Substitutions in a nanobody designed against methylglyoxal synthase

The target was methylglyoxal synthase, the enzyme that converts dihydroxyacetone phosphate to methylglyoxal. The site was a mostly helical surface, formed by two stretches of the chain and a short adjoining loop.

Target sequence: MKKHTLIAIIAHDNKKADMIQFLIKNGIVLQHDKIKLIATGILGRNAEKSGFKVKKMLPCLMGGDAQIASKVAQGKINVVFMFTDPLVTNAHEVDIKMLVRICDVHNVPLATNEATAQLFLNAIVQRL

Starting nanobody: EVQLVESGGGLVQAGGSLRLSCVASGITFDKYIMAWYRQPPGNERDWVATIADDYTNYADSVKGRFTVSRDNAKNTLYLQMNSLEPEDTATYYCWDLDYDIWGQGTLVTVSS

In silico complex, binder last:
């Protein structure tokens, strides 16, 4: 019997709408009883307002990315979707290097764009 | 100034239909992620439907009966409500993701 799949979602500010659109596009799968979502606080609130059940962490500015990294290290997260804008340089940003490192150390799939996230999600669907 | 204004609510008999409108003003549409919520009397707001570009998602309680759509030329979000039931009685609100704002609401009353 398959366990629940816990998906973490994280996005730079200007990619939050893209993440929400991705969730809505895949709503049938992502609202499945065996799929659980965890998110940084602002993205999580947006996802909830868009109709998804999401466990919310702190906003990224307040360390929500670190909370997700901690859960990756504890073996609690099955896959991370982290939509990043490569042109963003301000202090509000997700700590990309930390998340890449911790996902690699713990062999957790990490998607940094929608195309990769879609491929991962398609694979998850086949195991539901 | 950014505003959302709902309209189209009213009294309708069970089994009837109603179309709600939400007109957005002062909004620049880069990403058109908008939702309908409803607040039954004495209860909290419940999610009804979301539209993101051409993708839609619905609460189970309204799936098959309600259709969300939009007209970008008119900056207007619609909710077509068919096969209305007394349990659909609520104040209906629209919400915009980019500005994180709500409209004032429009009341729908479904009589048995």
């Amino acid at each position: 019997m398959k366990k629940h799949t816990l998906i973490a979602i994280i996005a730079h500010d200007n990619k939050k709408a893209d993440m929400i659109q991705f969730l809505i596009k895949n709503g049938i799968v992502l609202q499945h009883d065996k799929i659980k979502l965890i998110a940084t606080g602002i993205l999580g609130r947006n996802a909830e307002k868009s109709g998804f059940k999401v466990k919310k962490m702190l906003p990224c500015l307040m360390g929500g990315d670190a909370q997700i990294a901690s859960k990756v290290a504890q073996g609690k997260i099955n896959v991370v979707f982290m939509f990043t804008d490569p042109l963003v340089t301000n202090a509000h940003e997700v700590d990309i290097k930390m998340l890449v490192r911790i996902c690699d150390v713990h062999n957790v799939p990490l998607a940094t764009n929608e195309a990769t996230a879609q491929l991962f999600l398609n694979a998850i669907v086949q195991r539901l | 100034e950014v505003q959302l204004v709902e309209s189209g609510g009213g009294l309708v008999q069970a089994g009837g239909s109603l179309r709600l409108s939400c007109v957005a003003s002062g909004i620049t549409f880069d990403k058109y992620i908008m939702a309908w919520y409803r607040q039954p009397p004495g209860n909290e707001r419940d999610w009804v439907a979301t539209i993101a570009d051409d993708y839609t998602n619905y609460a189970d309680s309204v799936k098959g009966r309600f259709t969300v759509s939009r007209d970008n030329a008119k900056n207007t979000l619609y909710l077509q409500m068919n096969s209305l039931e007394p349990e659909d009685t609520a104040t209906y609100y629209c919400w915009d993701l980019d500005y994180d704002i709500w409209g004032q609401g429009t009341l729908v009353t479904v009589s048995s």

All structures and outcomes here came from prediction, not measurement, and real binding may differ. Residues are numbered sequentially along each chain, not by an antibody scheme.

In the starting model, the binder's Ile33 (CDR1) and Leu97 (CDR3) lay against target Ile20, while CDR2 covered target Ile24. Framework Tyr37 and Trp47, with Trp95 and Asp100 of CDR3, met the target from Glu48 to Gly51. Each trial altered the best binder so far, called the working design, and was compared with it.

1. With p.Ile33Tyr/p.Asp100Glu, computed binding went down sharply, and no reliable pose emerged. Ile33 had packed against target Ala17 and Ile20, and Asp100 had formed a salt bridge with target Lys49. Tyrosine may have been too bulky, or the longer glutamate may have misplaced the charge; the pair could not be separated.

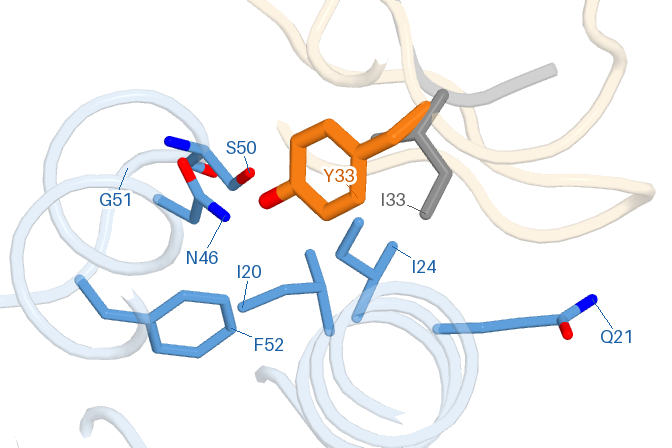
The p.Ile33Tyr variant laid onto the earlier pose near target Ile20, Ile24 and Asn46, with the old side chain gray, the new one orange and target residues blue. Throughout, dashed lines are the polar contacts of just the one model drawn; the text counts only contacts that most of the models share.

2. The pair p.Tyr55Lys/p.Leu97Met underperformed badly in silico and could not be placed with confidence. Tyr55, in CDR2, had rested on target Ile24 and Lys25, and Leu97 on target Ile20 and Asn46. Trading a ring for a positive charge beside a target lysine was plausibly the harsher change.

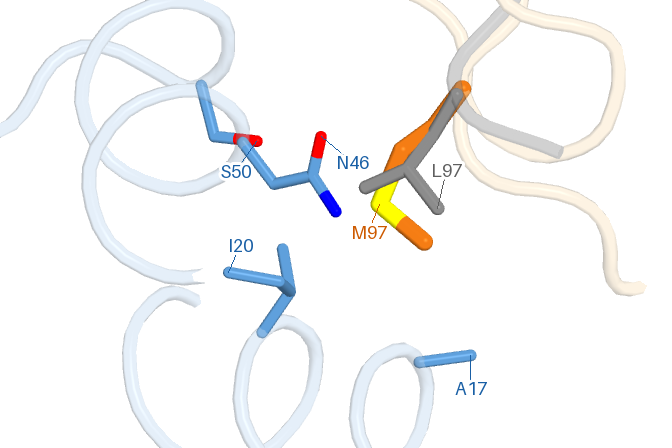
Binder p.Leu97Met beside target Ala17, Ile20 and Asn46.

3. The calculation strongly disfavored p.Tyr55Ile/p.Asn57Gly, leaving the pose uncertain. Isoleucine kept position 55 hydrophobic but lacked its flat ring, while glycine removed the side chain with which Asn57, also in CDR2, had hydrogen-bonded to target Gln31. Either loss could have mattered.

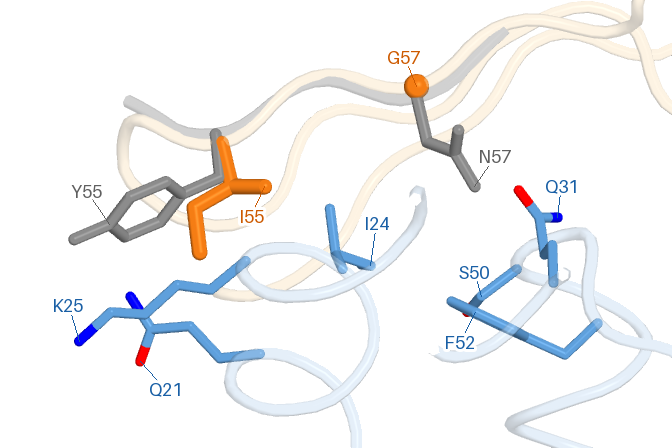
The p.Tyr55Ile/p.Asn57Gly variant laid onto the earlier pose, near target Ile24, Lys25 and Gln31.

4. Computed binding fell steeply with p.Asp53Ile/p.Asn57Asp, again without a dependable pose. In CDR2, Asp53 had only grazed target Gln21, so a branched hydrophobe there may have acted through loop shape. Aspartate at 57 replaced the amide facing target Gln31 with a charge unable to donate a hydrogen bond.

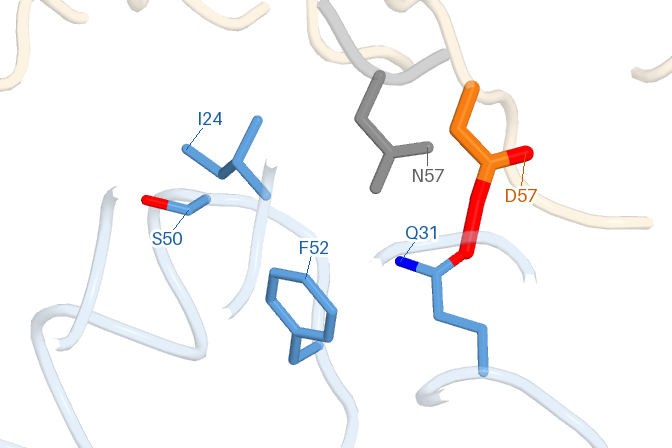
Binder p.Asn57Asp near target Ile24, Gln31 and Phe52.

5. In CDR3, p.Leu97Met/p.Asp98Met outperformed the starting binder in silico and became the working design. Met97 kept leucine's contacts with target Ile20 and Asn46 and also reached Ala17, while binder Ile33 gained target Ile24. Met98, like the aspartate, only brushed target Ala17. A longer, flexible side chain at 97 probably fitted this largely nonpolar patch better, though losing the charge at 98 may also have helped. The result made Lys55 the likelier problem in trial 2.

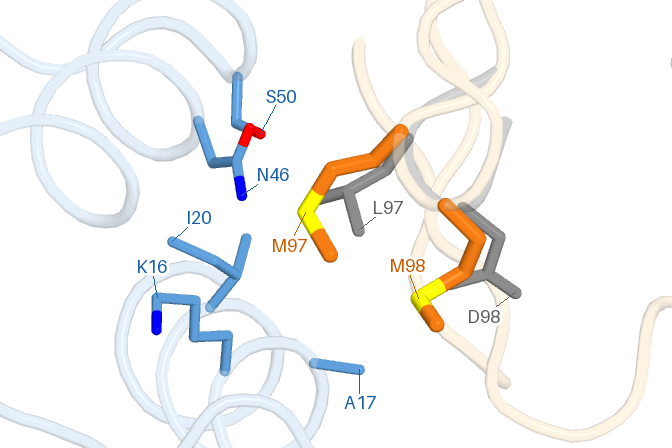
Binder p.Leu97Met/p.Asp98Met with target Lys16, Ala17, Ile20 and Asn46.

6. The pair p.Tyr55Thr/p.Asp100Asn was heavily disfavored by the calculation, and no convincing complex formed. Threonine offered much less surface to target Ile24 and Lys25, and neutral asparagine could not keep the salt bridge to target Lys49. Two interactions were put at risk together.

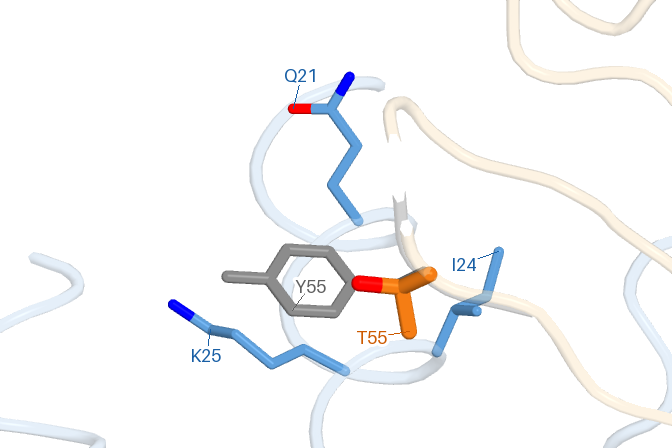
Binder p.Tyr55Thr beside target Gln21, Ile24 and Lys25.

7. With p.Asp54Glu/p.Tyr55Phe, computed binding went up, and both substitutions were carried forward. Phe55 kept target Ile24 and Lys25 and added Gln21, although binder Ile33 lost its contact with target Ile24. Neither acid at CDR2 position 54 touched the target consistently. Dropping the hydroxyl may have let the ring settle against the helix, but Glu54 could have contributed indirectly.

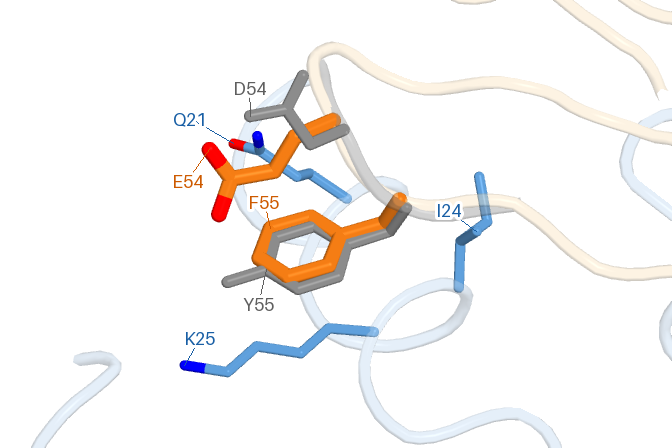
Binder p.Asp54Glu/p.Tyr55Phe near target Gln21, Ile24 and Lys25.

8. In CDR2, p.Thr50Lys/p.Thr56Val underperformed by a wide margin in silico, with no trustworthy pose. Thr50 had packed on target Ile24 and Ser50 and hydrogen-bonded to that serine's backbone, whereas Thr56 had scarcely met target Ile24. A long, charged lysine in a close-fitting spot seemed the likelier cause, since valine resembles threonine in shape.

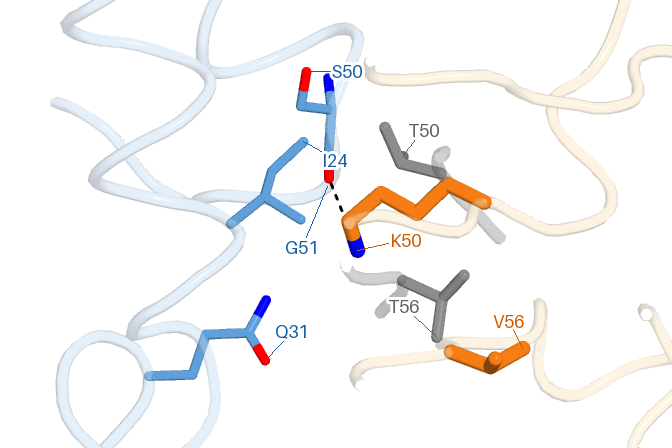
Binder p.Thr50Lys/p.Thr56Val near target Ile24, Gln31, Ser50 and Gly51.

9. The single substitution p.Thr50Ser was favored by the calculation and joined the working design. The new serine kept the contact with target Ile24 and the hydrogen bond to the backbone of target Ser50, but no longer packed on that residue. Removing a methyl group perhaps eased crowding while preserving the hydroxyl. In this updated model, binder Lys31 (CDR1) touched target Ala17, and Phe55 lay mainly on target Gln21 and Lys25.

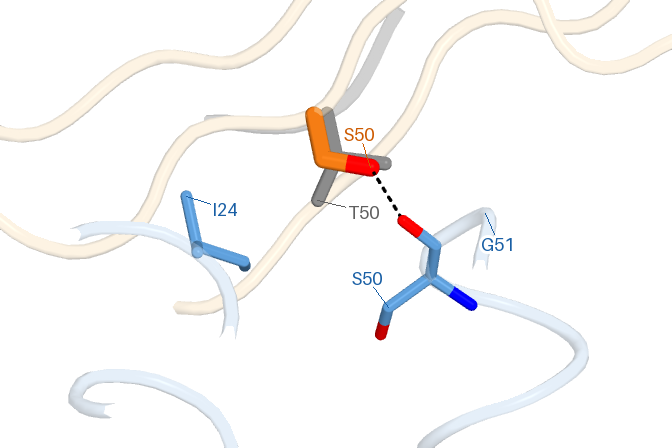
Binder p.Thr50Ser with target Ile24, Ser50 and Gly51.

10. Computed binding dropped a long way with p.Met34Leu/p.Phe55Trp. Trp55 kept target Lys25 but exchanged Gln21 for Ile24, and binder Lys31 lost target Ala17. Position 34, in CDR1, made no lasting target contact with either side chain. These modest shifts did not explain so large a fall.

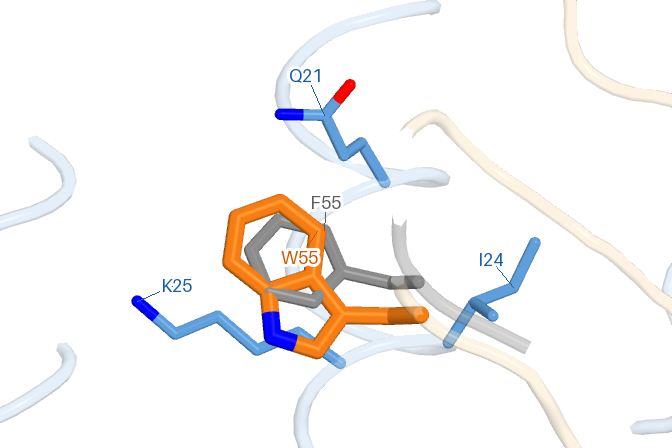
Binder p.Phe55Trp against target Gln21, Ile24 and Lys25.

11. The substitution p.Asn57Ile left computed binding about level and was not kept. Asn57 had touched target Gly27 and hydrogen-bonded to Gln31; isoleucine instead packed on target Ile24, Gly27 and Phe52, while binder Ser50 lost target Ile24. Nonpolar packing apparently made up for the missing hydrogen bond.

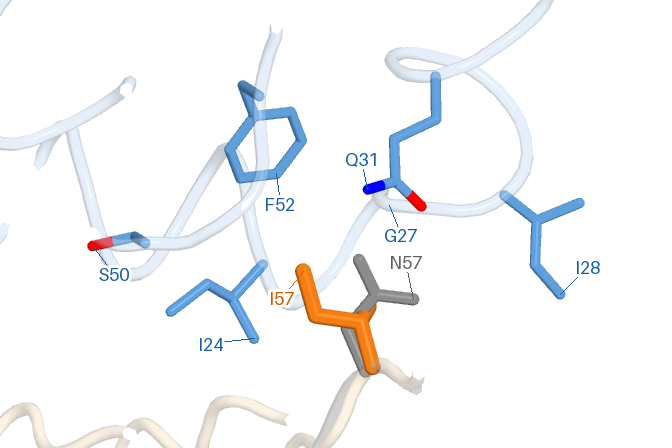
Binder p.Asn57Ile among target Ile24, Gly27, Gln31 and Phe52.

12. The calculation came down hard against p.Phe55Trp/p.Trp95Gln, and the pose became unreliable. Phe55 had lain on target Gln21 and Lys25, and Trp95 against target Lys49. An aromatic face suits the long hydrocarbon stem of lysine, and glutamine offers none. Since Trp55 had allowed a pose in trial 10, suspicion fell mainly on Gln95.

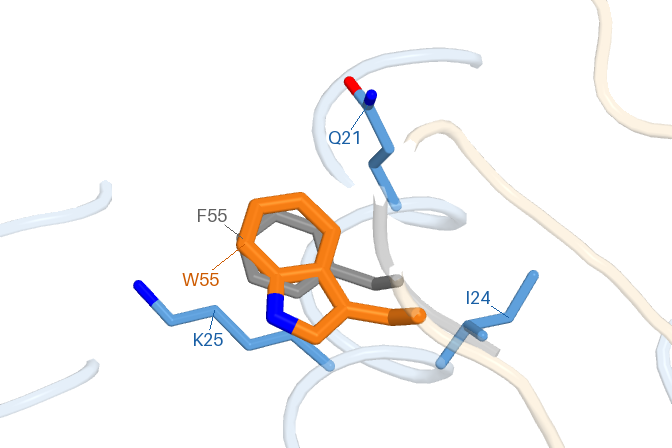
Binder p.Phe55Trp near target Gln21, Ile24 and Lys25.

13. With p.Tyr32Ala/p.Phe55Trp, the binder performed about the same in silico, so the working design stood. Trp55 covered target Ile24 as well as Gln21 and Lys25, and binder Lys31 lost target Ala17. Neither tyrosine nor alanine at CDR1 position 32 held a target contact. Tryptophan could thus be accommodated, at least alongside Ala32, which pointed toward its partners in trials 10 and 12.

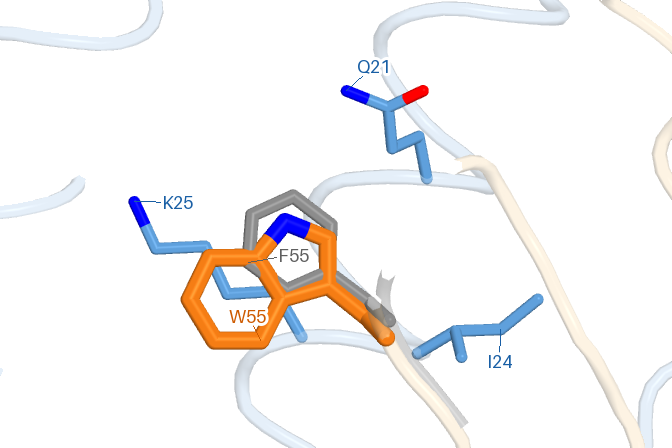
Binder p.Phe55Trp alongside target Gln21, Ile24 and Lys25.

14. On its own, p.Met34Leu lowered computed binding. Neither residue contacted the target steadily. Binder Lys31 again lost target Ala17, but that had also happened without a net penalty in trial 13. This position usually points into a nanobody's core, so leucine may have disturbed the support for CDR1. That could account for part of the larger drop in trial 10.

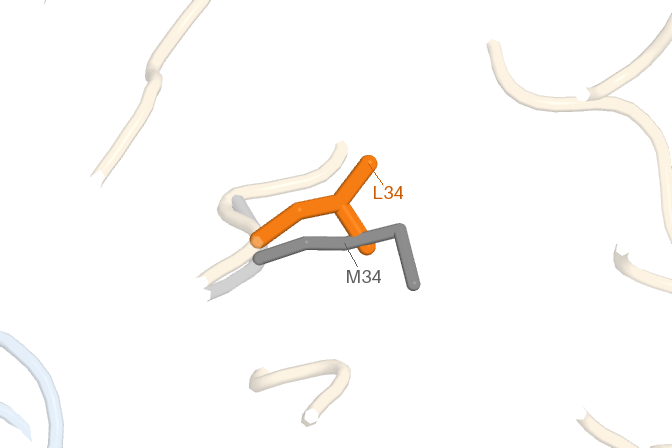
Binder p.Met34Leu, with no target residue near enough to draw.

15. The calculation had no real preference between p.Asp30Ser/p.Asn57Leu and the working design, which was retained. Position 30, in CDR1, stayed clear of steady target contact. Leu57 gave up the hydrogen bond but packed on target Gly27, Gln31 and Phe52, echoing the even trade seen with isoleucine.

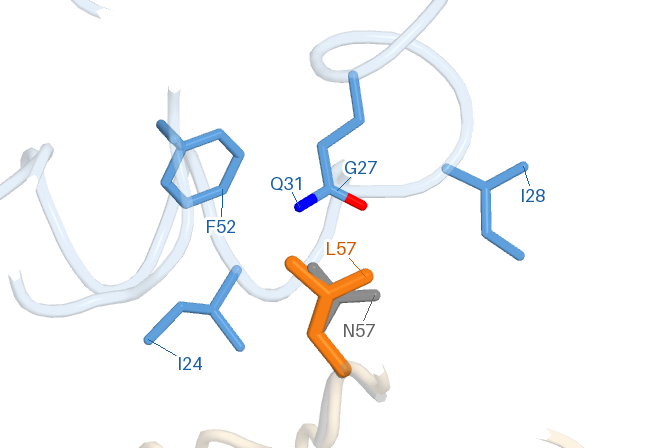
Binder p.Asp30Ser/p.Asn57Leu, showing position 57 near target Gly27, Gln31 and Phe52.

16. The pair p.Ile33Val/p.Ser50Gly underperformed in silico. Val33 still reached target Ala17 and Ile20, but Gly50 lost both the contact with target Ile24 and the hydrogen bond to the backbone of target Ser50. Binder Trp47 lost its own bond to that backbone, and binder Ala52 lost target Ile24. Binder Asn57 left target Gln31 and took up Ile24 and the same backbone. The rearrangement suggested that the serine hydroxyl helped organize this region, although a cost from valine could not be excluded.

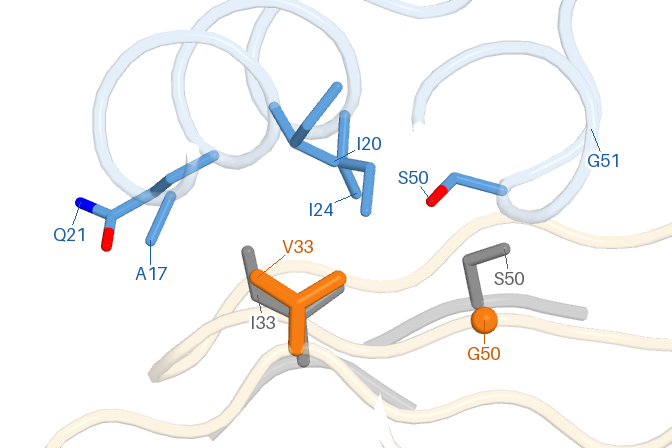
Binder p.Ile33Val/p.Ser50Gly with target Ala17, Ile20, Ile24 and Ser50.

17. Computed binding went down with p.Phe55Ala/p.Met97Leu. Ala55 touched target Ile24 and Lys25 but not Gln21. Leu97 kept target Ile20 and Asn46 but lost Ala17, as did binder Lys31. Both substitutions plausibly reduced coverage of the helix, yet the pose survived, so a ring at 55 was not essential to it here.

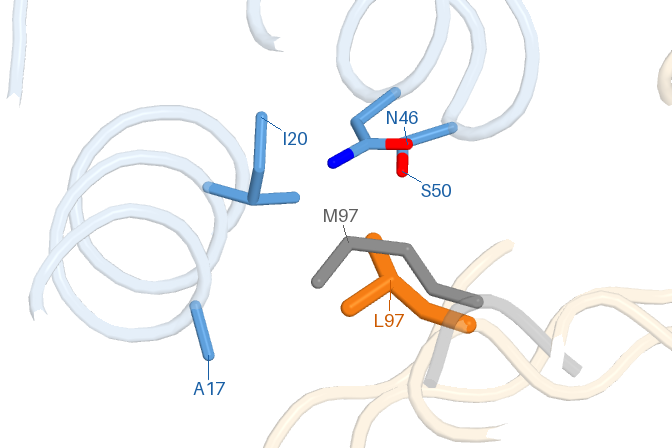
Binder p.Met97Leu near target Ala17, Ile20 and Asn46.

18. The substitution p.Asp53Leu was disfavored by the calculation. Leucine packed on target Gln21, which aspartate had only skimmed, while binder Lys31 lost target Ala17. The added contact brought no net benefit, perhaps because this loop position was better served by a small polar residue, a reading also compatible with trial 4.

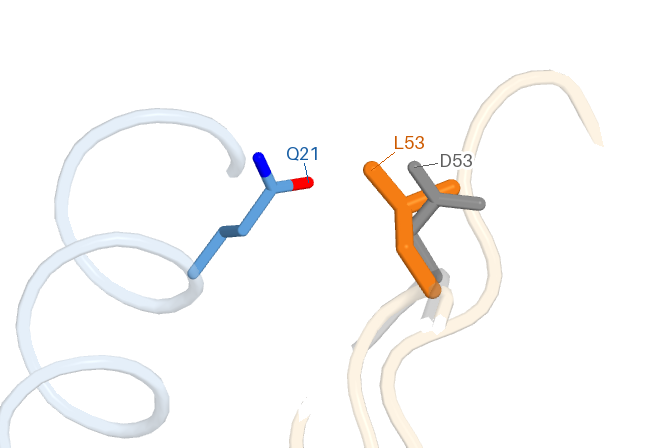
Binder p.Asp53Leu beside target Gln21.

The best design overall came from trial 9 and carried p.Thr50Ser/p.Asp54Glu/p.Tyr55Phe/p.Leu97Met/p.Asp98Met. It far outperformed the starting binder in silico, with a confidently predicted interface.

Final nanobody: EVQLVESGGGLVQAGGSLRLSCVASGITFDKYIMAWYRQPPGNERDWVASIADEFTNYADSVKGRFTVSRDNAKNTLYLQMNSLEPEDTATYYCWDMMYDIWGQGTLVTVSS

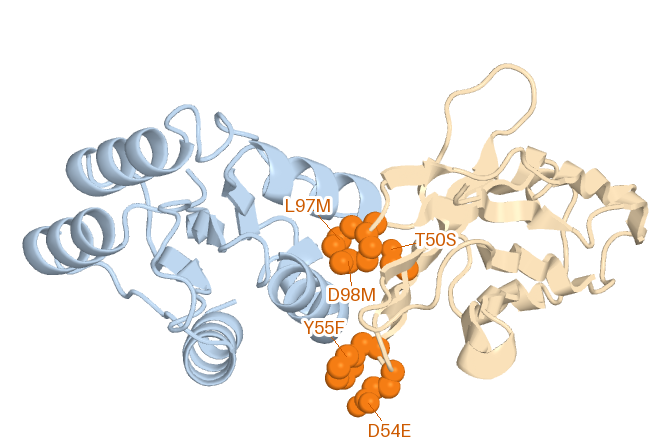
The whole final complex, with the target pale blue, the binder pale orange and side chains differing from the start as orange spheres.

For this target, the predictions favored nonpolar coverage of the helix from Ala17 to Lys25, supplied by binder Ile33, Ala52, a flexible Met97 and an aromatic ring at 55, with phenylalanine in the best design. Binder position 50 did best with a small hydroxyl-bearing side chain, bonding alongside framework Trp47 to the backbone of target Ser50. Target Lys49 was held by binder Tyr37 and Trp95 and the acidic Asp100. Binder position 57 accepted either an amide for target Gln31 or an aliphatic side chain reaching target Phe52.

The clearest things to avoid, by these predictions, were leucine at binder positions 34 and 53, each disfavored alone. Evidence from paired substitutions also argued, less firmly, against lysine or glycine at 50, lysine or smaller nonaromatic residues at 55, glycine or aspartate at 57, tyrosine at 33, and replacing Trp95 or Asp100.